Minibinder design against Ruminococcus phage minor capsid protein 2

The target was phage minor capsid protein 2 from Ruminococcus, possibly a single domain of it.

Target sequence: MFLFKKKPPVFIPNKIDRKWTPEFKQAVKNANSMKTDLLEMSKHGVTCGECSKYEGRVFSISGTSKRFPPLPECIKERGEVHEGCRHSFYPFKEGVSKPMYAKNIVAYSNAPFVDQRTPEQKLQYDEEQTKLLAKVESERQYDILKKRAPDLAPKTLAAFSRMRNANSKGYQSIVQQCADRKFKLQ

Starting binder sequence: MVEEIEKIPDEEEKILAMMLYFQYIKPRLQGHEGMSESELAERLRKSPRARRAFRKLMKLLEEYRRRQ

Folding the sequences together gives this model.
Amino acid sequence: MFLFKKKPPVFIPNKIDRKWTPEFKQAVKNANSMKTDLLEMSKHGVTCGECSKYEGRVFSISGTSKRFPPLPECIKERGEVHEGCRHSFYPFKEGVSKPMYAKNIVAYSNAPFVDQRTPEQKLQYDEEQTKLLAKVESERQYDILKKRAPDLAPKTLAAFSRMRNANSKGYQSIVQQCADRKFKLQ
Amino acid sequence: MVEEIEKIPDEEEKILAMMLYFQYIKPRLQGHEGMSESELAERLRKSPRARRAFRKLMKLLEEYRRRQ
């Protein structure tokens, strides 16, 4: 029991950096509204190796916290780990917020920045990236097919994608017929 | 929603409502796991102020959805 109730320190809002993504600007505004200098980074089941270094940690926006690390340089400079990053930052206020992702949030946040993914998570990420690349390539080929040999194009992109993904005899025939016409589909 | 939560006059209820929004509501809207149902229930059981904050938050969410 305290003999005197300690008055809270005066909170100084963090300035918004023009270079930050709109999402990160809003995250810092939300932290200011909650009168906290701290942000907790979301943690996803599937992520790349760079984001995995920082997921679930709490960072000091100003870098002045004695308990939590400063923002990593990439986030400090741009508001994101890499272009197209889908991670969110939530305001974290000590004594009010409970860590969503770690039992000992101070130790966890200050641990070395290394890829935290399990072998299963790395495999899942690679599989999702492979599917994304396959989708993009199917779209590219179908567009070429519809423009240059529409008589060969299946009725829908979905039908074409199934043929390509299976490397069916029908797909192989389409590829050969494009080659016979002196253009490459692949 | 932050703008509406900021209108809560009691500072401690406002801070709790913001915490509940960002740890329970917002993550679920974004497809993330956030505060569990059991943790929410424990906070509400332990704190009359948290219960008041949560009721105000849920009312604001209902009103916000109706205006959209």
């Amino acid at each position: 029991m305290f003999l005197f109730k300690k008055k809270p320190p005066v909170f100084i809002p963090n300035k918004i950096d023009r270079k930050w993504t709109p999402e990160f600007k809003q995250a810092v505004k939300n932290a200011n509204s909650m009168k906290t200098d701290l942000l907790e980074m979301s943690k996803h089941g599937v992520t790349c190796g760079e984001c995995s270094k920082y997921e679930g940690r709490v960072f000091s926006i100003s870098g002045t916290s004695k308990r939590f690390p400063p923002l990593p340089e990439c986030i400090k400079e741009r508001g994101e780990v890499h272009e197209g990053c889908r991670h969110s930052f939530y305001p974290f206020k000590e004594g009010v917020s409970k860590p969503m992702y770690a039992k000992n949030i101070v130790a966890y946040s200050n641990a070395p920045f290394v890829d935290q993914r399990t072998p299963e998570q790395k495999l899942q990420y690679d599989e999702e990236q492979t599917k994304l690349l396959a989708k993009v390539e199917s779209e590219r080929q179908y567009d070429i097919l519809k423009k240059r040999a529409p008589d060969l194009a299946p009725k829908t992109l979905a039908a074409f994608s199934r043929m390509r993904n299976a490397n069916s005899k029908g797909y192989q025939s389409i590829v050969q017929q494009c080659a016979d016409r002196k253009f490459k589909l692949q | 929603m932050v703008e509406e939560i900021e209108k809560i006059p009691d500072e401690e209820e406002k801070i709790l409502a913001m915490m509940l929004y960002f740890q329970y509501i917002k993550p679920r809207l974004q497809g993330h796991e956030g505060m569990s149902e059991s943790e929410l229930a424990e906070r509400l059981r332990k704190s009359p102020r948290a219960r008041r904050a949560f009721r105000k938050l849920m009312k604001l969410l209902e009103e916000y959805r109706r205006r959209q």

All structures and binding outcomes described here came from computation, and none was measured in an experiment.

Trial 1. E11R left predicted binding essentially unchanged. Glu11, in the binder's second helix, had rested against target Lys35 and formed a salt bridge with it, whereas Arg11 found no lasting partner. Elsewhere, binder Lys26 gained contact with target Tyr90, and binder Glu33 made a backbone hydrogen bond to target Tyr101. Either the salt bridge mattered little or these gains offset its loss. The starting design remained the baseline.

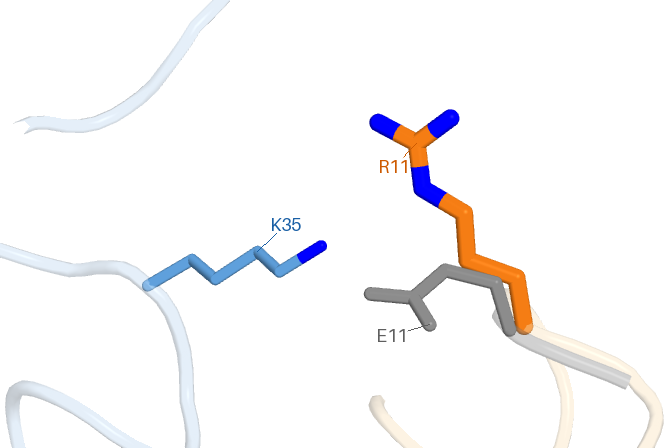
E11R beside target Lys35, with the old side chain in gray, the new one in orange and the target residue in blue. Here and below, any dashes link polar atoms that lie close in one sampled model; the text counts only contacts that most of the models share.

Trial 2. H32N, in the binder loop after helix 2, improved predicted binding. His32 had leaned on target His44. The smaller Asn32 sat against target Ser42 and hydrogen-bonded to His44 and Tyr90, as suits an amide that can both donate and accept. The Lys26 and Glu33 contacts from trial 1 also appeared, but they had brought no net benefit there, so the new hydrogen bonds from Asn32 were the likelier cause. H32N entered the baseline.

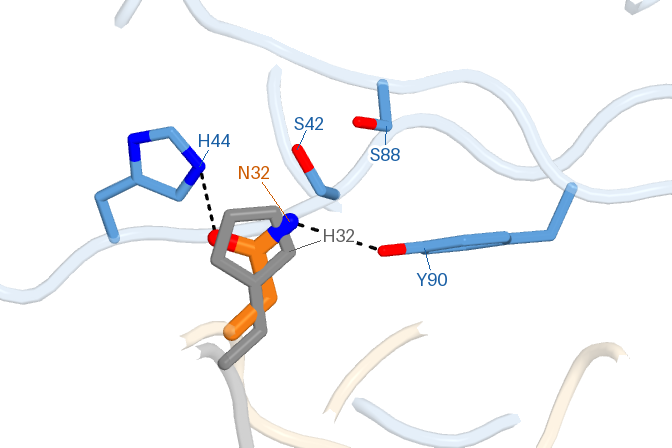
H32N among target Ser42, His44, Ser88 and Tyr90.

Trial 3. F22T, in helix 2, was predicted to be strongly deleterious. The Phe22 ring had lain against target Asn30, Tyr90 and Pro91. Thr22 instead touched target Gln26 and hydrogen-bonded to Asn30. The binder shifted, separating its Met18, Met19 and Lys26 from target Ser33, Ser97 and Tyr90, respectively. A small polar side chain apparently could not replace the broad nonpolar surface of the ring, and Phe22 was kept.

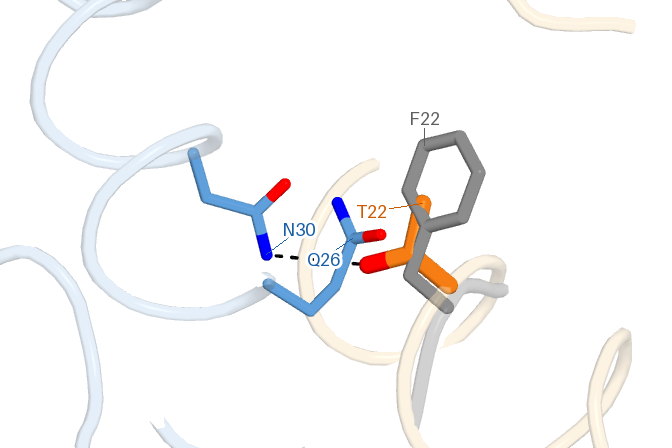
F22T with target Gln26 and Asn30, the old binder superimposed on the new pose.

Trial 4. With F22Q, predicted binding was greatly reduced. The binder could not be placed reliably, so no Gln22 contacts were available to compare with those of Phe22. Glutamine reaches farther than threonine but is also polar, which suggested that length alone could not substitute for the ring. The change was discarded.

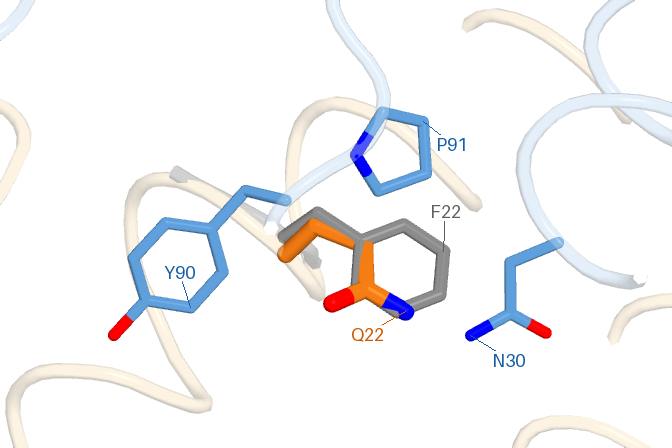
F22Q near target Asn30, Tyr90 and Pro91.

Trial 5. M18L, in helix 2, was predicted to be neutral. Leu18 covered target Ser33 and Met34, as Met18 had done. The two side chains are hydrophobic and similar in volume, and this patch seemed to accept either. The baseline retained Met18.

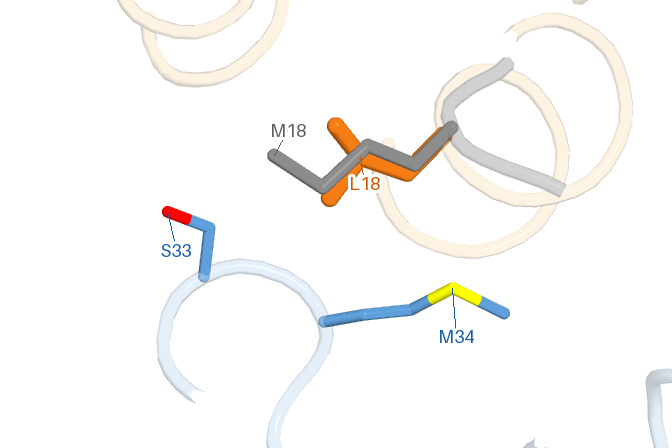
M18L alongside target Ser33 and Met34.

Trial 6. L16Y + M18L, both in helix 2, reduced predicted binding. The binder adopted a different pose. Leu16 had only grazed target Val96, and Tyr16 only grazed Lys98, while binder residue 18 moved from target Ser33 and Met34 to Pro91. Since M18L alone had been neutral, the bulky tyrosine was the probable cause, by itself or together with Leu18, though its marginal contacts did not show why. The pair was not carried forward.

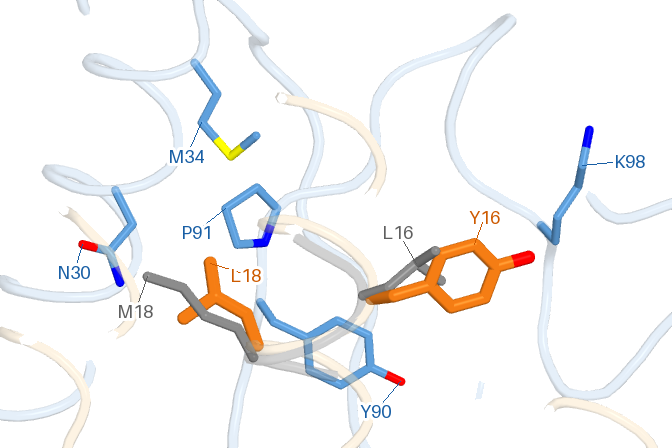
L16Y + M18L with target Asn30, Met34, Tyr90, Pro91 and Lys98, the old binder overlaid on the new pose.

Trial 7. E6D + I15V was predicted to be deleterious. In helix 1, Glu6 had touched and hydrogen-bonded to target Ser33, which Asp6 scarcely reached. In helix 2, Ile15 had spanned target Met34, Lys93 and Val96, but Val15 held only Val96. Each change preserved the chemistry while removing one carbon, so lost reach was a plausible explanation, although the two effects could not be separated. The baseline stood.

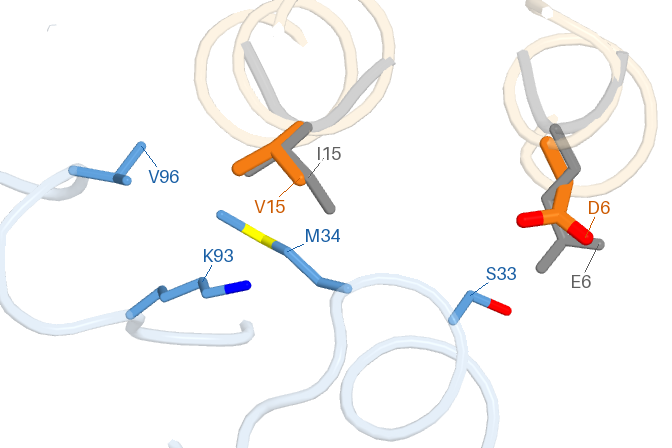
E6D + I15V with target Ser33, Met34, Lys93 and Val96.

Trial 8. Q23G, in helix 2, sharply reduced predicted binding. Gln23 had fitted against target Ser97 and Met100 and hydrogen-bonded to the backbone of Lys98. With Gly23 the binder docked differently, and this position merely brushed target Tyr90. Removing the side chain probably cost an anchor on the target loop, and glycine may also have loosened the helix. Gln23 stayed.

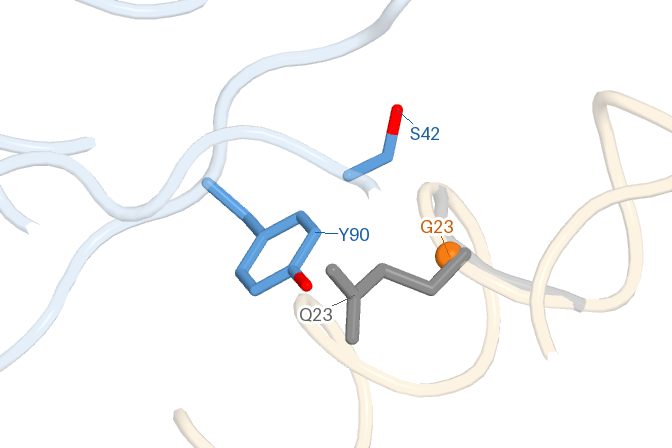
Q23G near target Ser42 and Tyr90, the old binder superimposed on the new pose.

Trial 9. I15F + M35H was predicted to be highly deleterious. Ile15 had contacted target Met34, Lys93 and Val96, while Met35, in the binder loop, had hardly met target Met100. The variant gave no dependable arrangement of the complex. A rigid ring may have been too bulky for the site occupied by Ile15, but an effect of His35 could not be excluded. Neither change was kept.

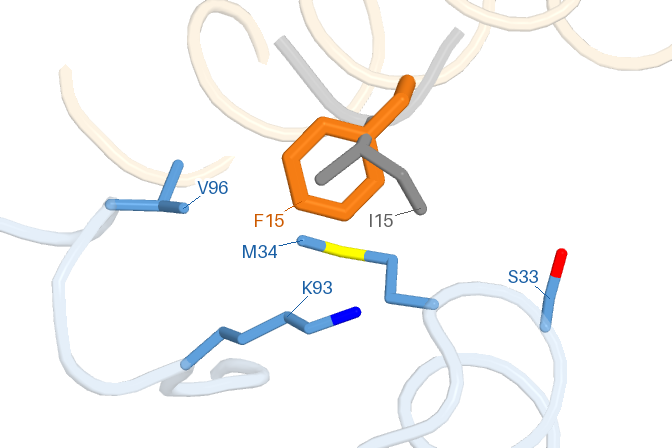
I15F among target Ser33, Met34, Lys93 and Val96.

Trial 10. For I15R + F22M, predicted binding was much reduced. Ile15 and Phe22 had each touched three target residues, and without them the binder's position became uncertain. Arginine brought a charge to the nonpolar surface of target Met34 and Val96, and methionine lacked the flat ring that had met target Pro91. Either or both could have been responsible, and both were dropped.

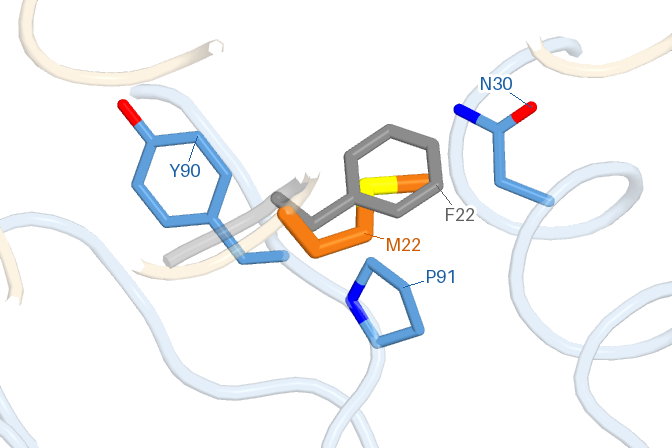
F22M with target Asn30, Tyr90 and Pro91, the variant overlaid on the earlier design's pose.

Trial 11. R43A, in helix 3, reduced predicted binding. Arg43 had hydrogen-bonded to the backbone of target Val96. An alanine side chain cannot make that bond, and Ala43 only skimmed target Met100 in a different binding pose. The long arginine seemed to help hold the binder in register with this target loop. It remained in the baseline.

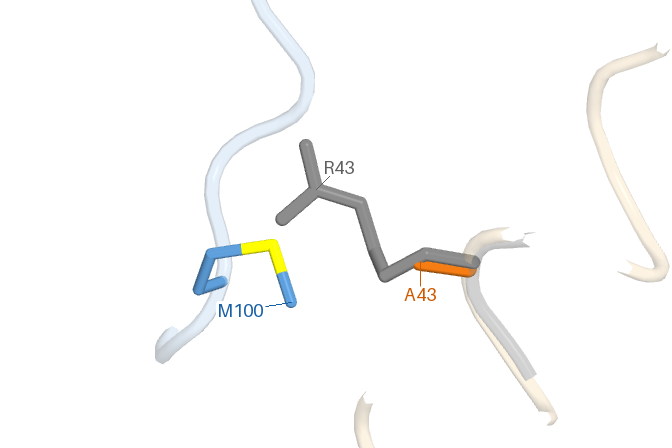
R43A beside target Met100, the old binder superimposed on the new pose.

Trial 12. P27L, in helix 2, was predicted to be severely deleterious. Pro27 had sat against target Tyr90, whereas the Leu27 variant could not be docked with any certainty. Leucine is also nonpolar, so hydrophobicity alone appeared insufficient. Proline's compact ring may have fitted the tyrosine better, or its constrained backbone may have shaped the helix ahead of the loop. Pro27 was retained.

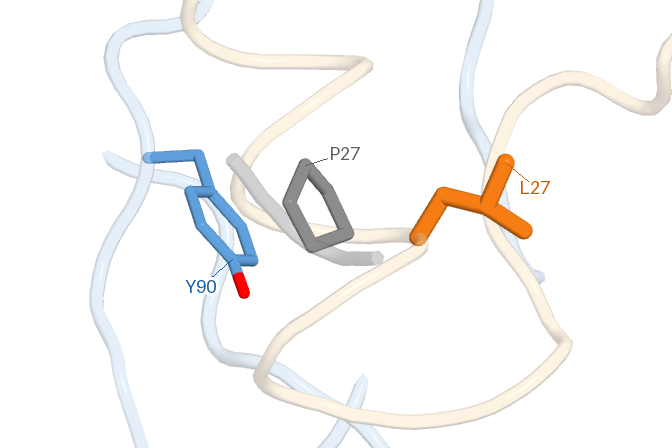
P27L next to target Tyr90, the variant placed on the earlier design's pose.

Trial 13. After E39R, in helix 3, predicted binding was improved. Glu39 had lain against target Lys98 and formed a salt bridge with it. Arg39 gave that up for a glancing contact with target Pro99, and binder Gln23 lost its contact with target Ser97. These contacts did not explain the gain, but the salt bridge was evidently dispensable. E39R joined H32N in the baseline.

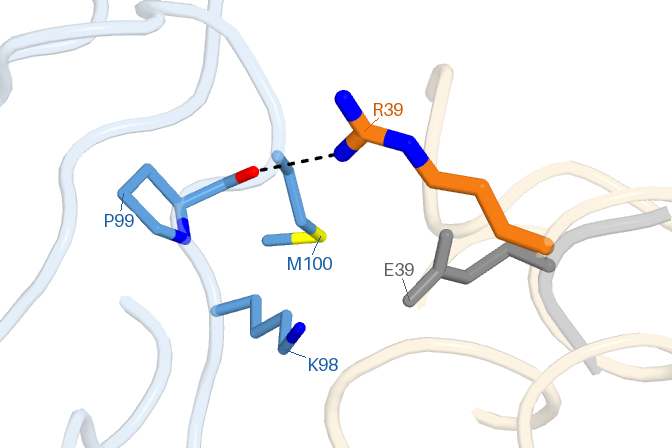
E39R with target Lys98, Pro99 and Met100.

Trial 14. M18L + K26L, both in helix 2, was predicted to be beneficial. Each position kept its target partners: Ser33 and Met34 for Leu18, and Tyr90 for Leu26. Binder Phe22 also gained contact with target Met34. Leucine may have offered the Tyr90 ring a better nonpolar surface than the flexible, charged lysine. M18L had been neutral on an earlier baseline, which pointed toward K26L, but a joint effect remained possible. Both changes were carried forward.

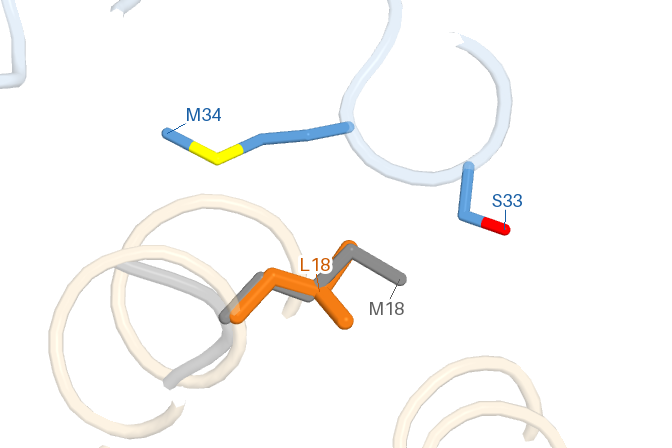
M18L next to target Ser33 and Met34.

Trial 15. R39Y left predicted binding about the same. In the current baseline, Arg39 hydrogen-bonded to the backbone of target Pro99, whereas Tyr39 lay along target Lys98. One interaction may have compensated for the other, and a positive charge did not appear necessary at this position. Arg39 was kept.

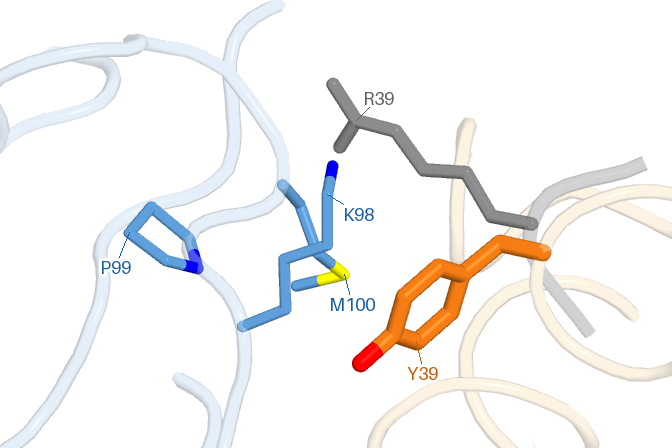
R39Y near target Lys98, Pro99 and Met100.

Trial 16. L18V + P27L greatly reduced predicted binding. Leu18 had covered target Ser33 and Met34, and Pro27 had met target Tyr90, but the variant had no trustworthy placement. P27L alone had done similar damage in trial 12 and was probably sufficient here, leaving the effect of the shorter, branched valine unknown. Neither change was adopted.

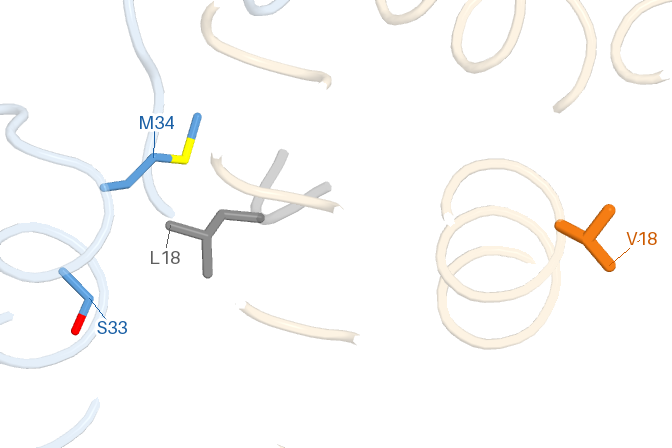
L18V with target Ser33 and Met34, the variant overlaid on the earlier design's pose.

Trial 17. Q30H + N32H, at the end of helix 2 and in the following loop, was predicted to be neutral. Gln30 and Asn32 had each hydrogen-bonded to target Ser88 and Tyr90. His30 preserved both bonds and also pressed against Tyr90. His32 touched target Ser42, His44 and Tyr90 and hydrogen-bonded to Ser88 and the backbone of Arg86. The added contacts brought no net gain. Because this pair reversed H32N without a clear penalty, the preference at position 32 may have depended on the surrounding residues. The baseline kept Gln30 and Asn32.

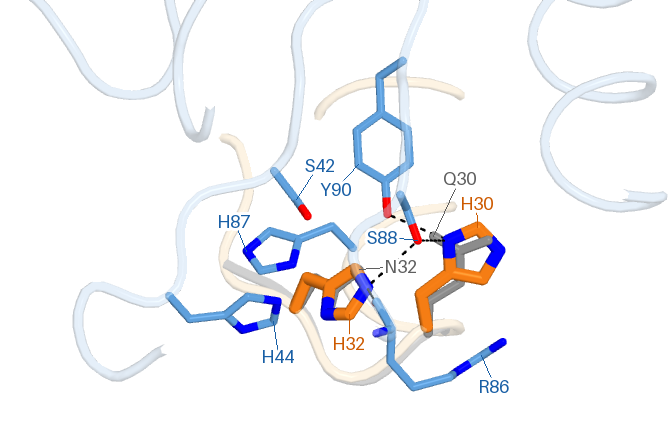
Q30H + N32H among target Ser42, His44, Arg86, His87, Ser88 and Tyr90.

Trial 18. F22R was predicted to be strongly deleterious. Phe22 had nestled against target Asn30, Met34 and Pro91, and with Arg22 no reliable binding mode emerged. Arginine is large, but its charge and flexibility probably suited this partly nonpolar site poorly. As with threonine and glutamine, the result was consistent with a need for the hydrophobic ring. The change was discarded.

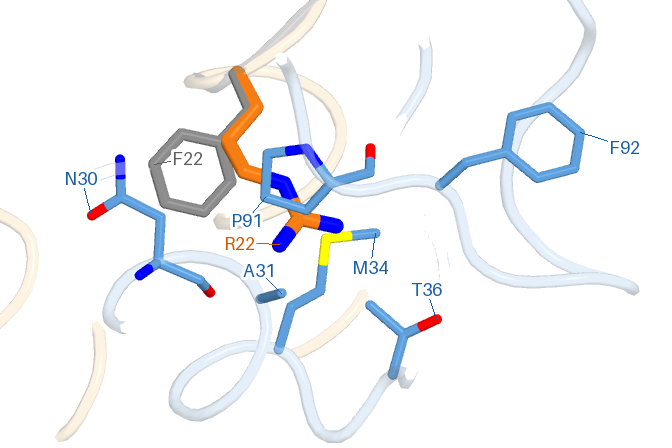
F22R with target Asn30, Ala31, Met34, Thr36, Pro91 and Phe92, the variant placed on the earlier design's pose.

The best design was the one from trial 14, carrying M18L + K26L + H32N + E39R. Its predicted binding was greatly improved over the start, and its interface was modelled with confidence.

Final binder sequence: MVEEIEKIPDEEEKILALMLYFQYILPRLQGNEGMSESRLAERLRKSPRARRAFRKLMKLLEEYRRRQ

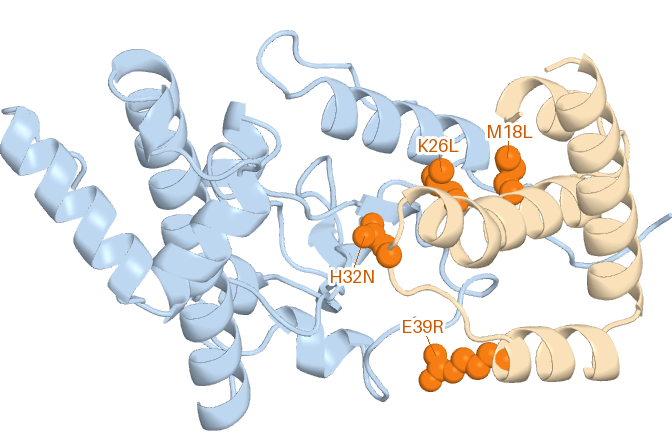
The whole final complex, with the target in pale blue, the binder in pale orange and the side chains that differ from the start as orange spheres.

Against this target, the predictions favored a nonpolar face along binder helix 2. Ile15, Leu18, Met19 and Phe22 gathered around target Met34, with Ile15 and Met19 extending to Val96 and Phe22 to Asn30 and Pro91. Phenylalanine at position 22 was the best-supported preference. Position 18 accepted methionine or leucine, the case for Ile15 rested on paired changes, and Met19 was never varied. Farther along, target Tyr90 was best served by binder Pro27 and probably by leucine at position 26.

Around that face, the predictions favored hydrogen-bonding side chains with enough reach. Binder Gln23 engaged target Glu40 and the Lys98 backbone, binder Arg43 reached the target Val96 backbone, and binder Glu6 met target Ser33. Binder Gln30 and Asn32 bonded to target Ser88 and Tyr90, although a pair of histidines did about as well. At binder position 39, arginine was preferred to glutamate, and tyrosine was comparable to arginine. Neither starting salt bridge, to target Lys35 or Lys98, appeared essential.

The predictions argued against polar or charged replacements for Phe22, glycine at position 23, leucine at 27 and alanine at 43. With less certainty, since these came in pairs, they also disfavored shortening Glu6, placing tyrosine at 16 or histidine at 35, and making residue 15 smaller, bulkier or charged.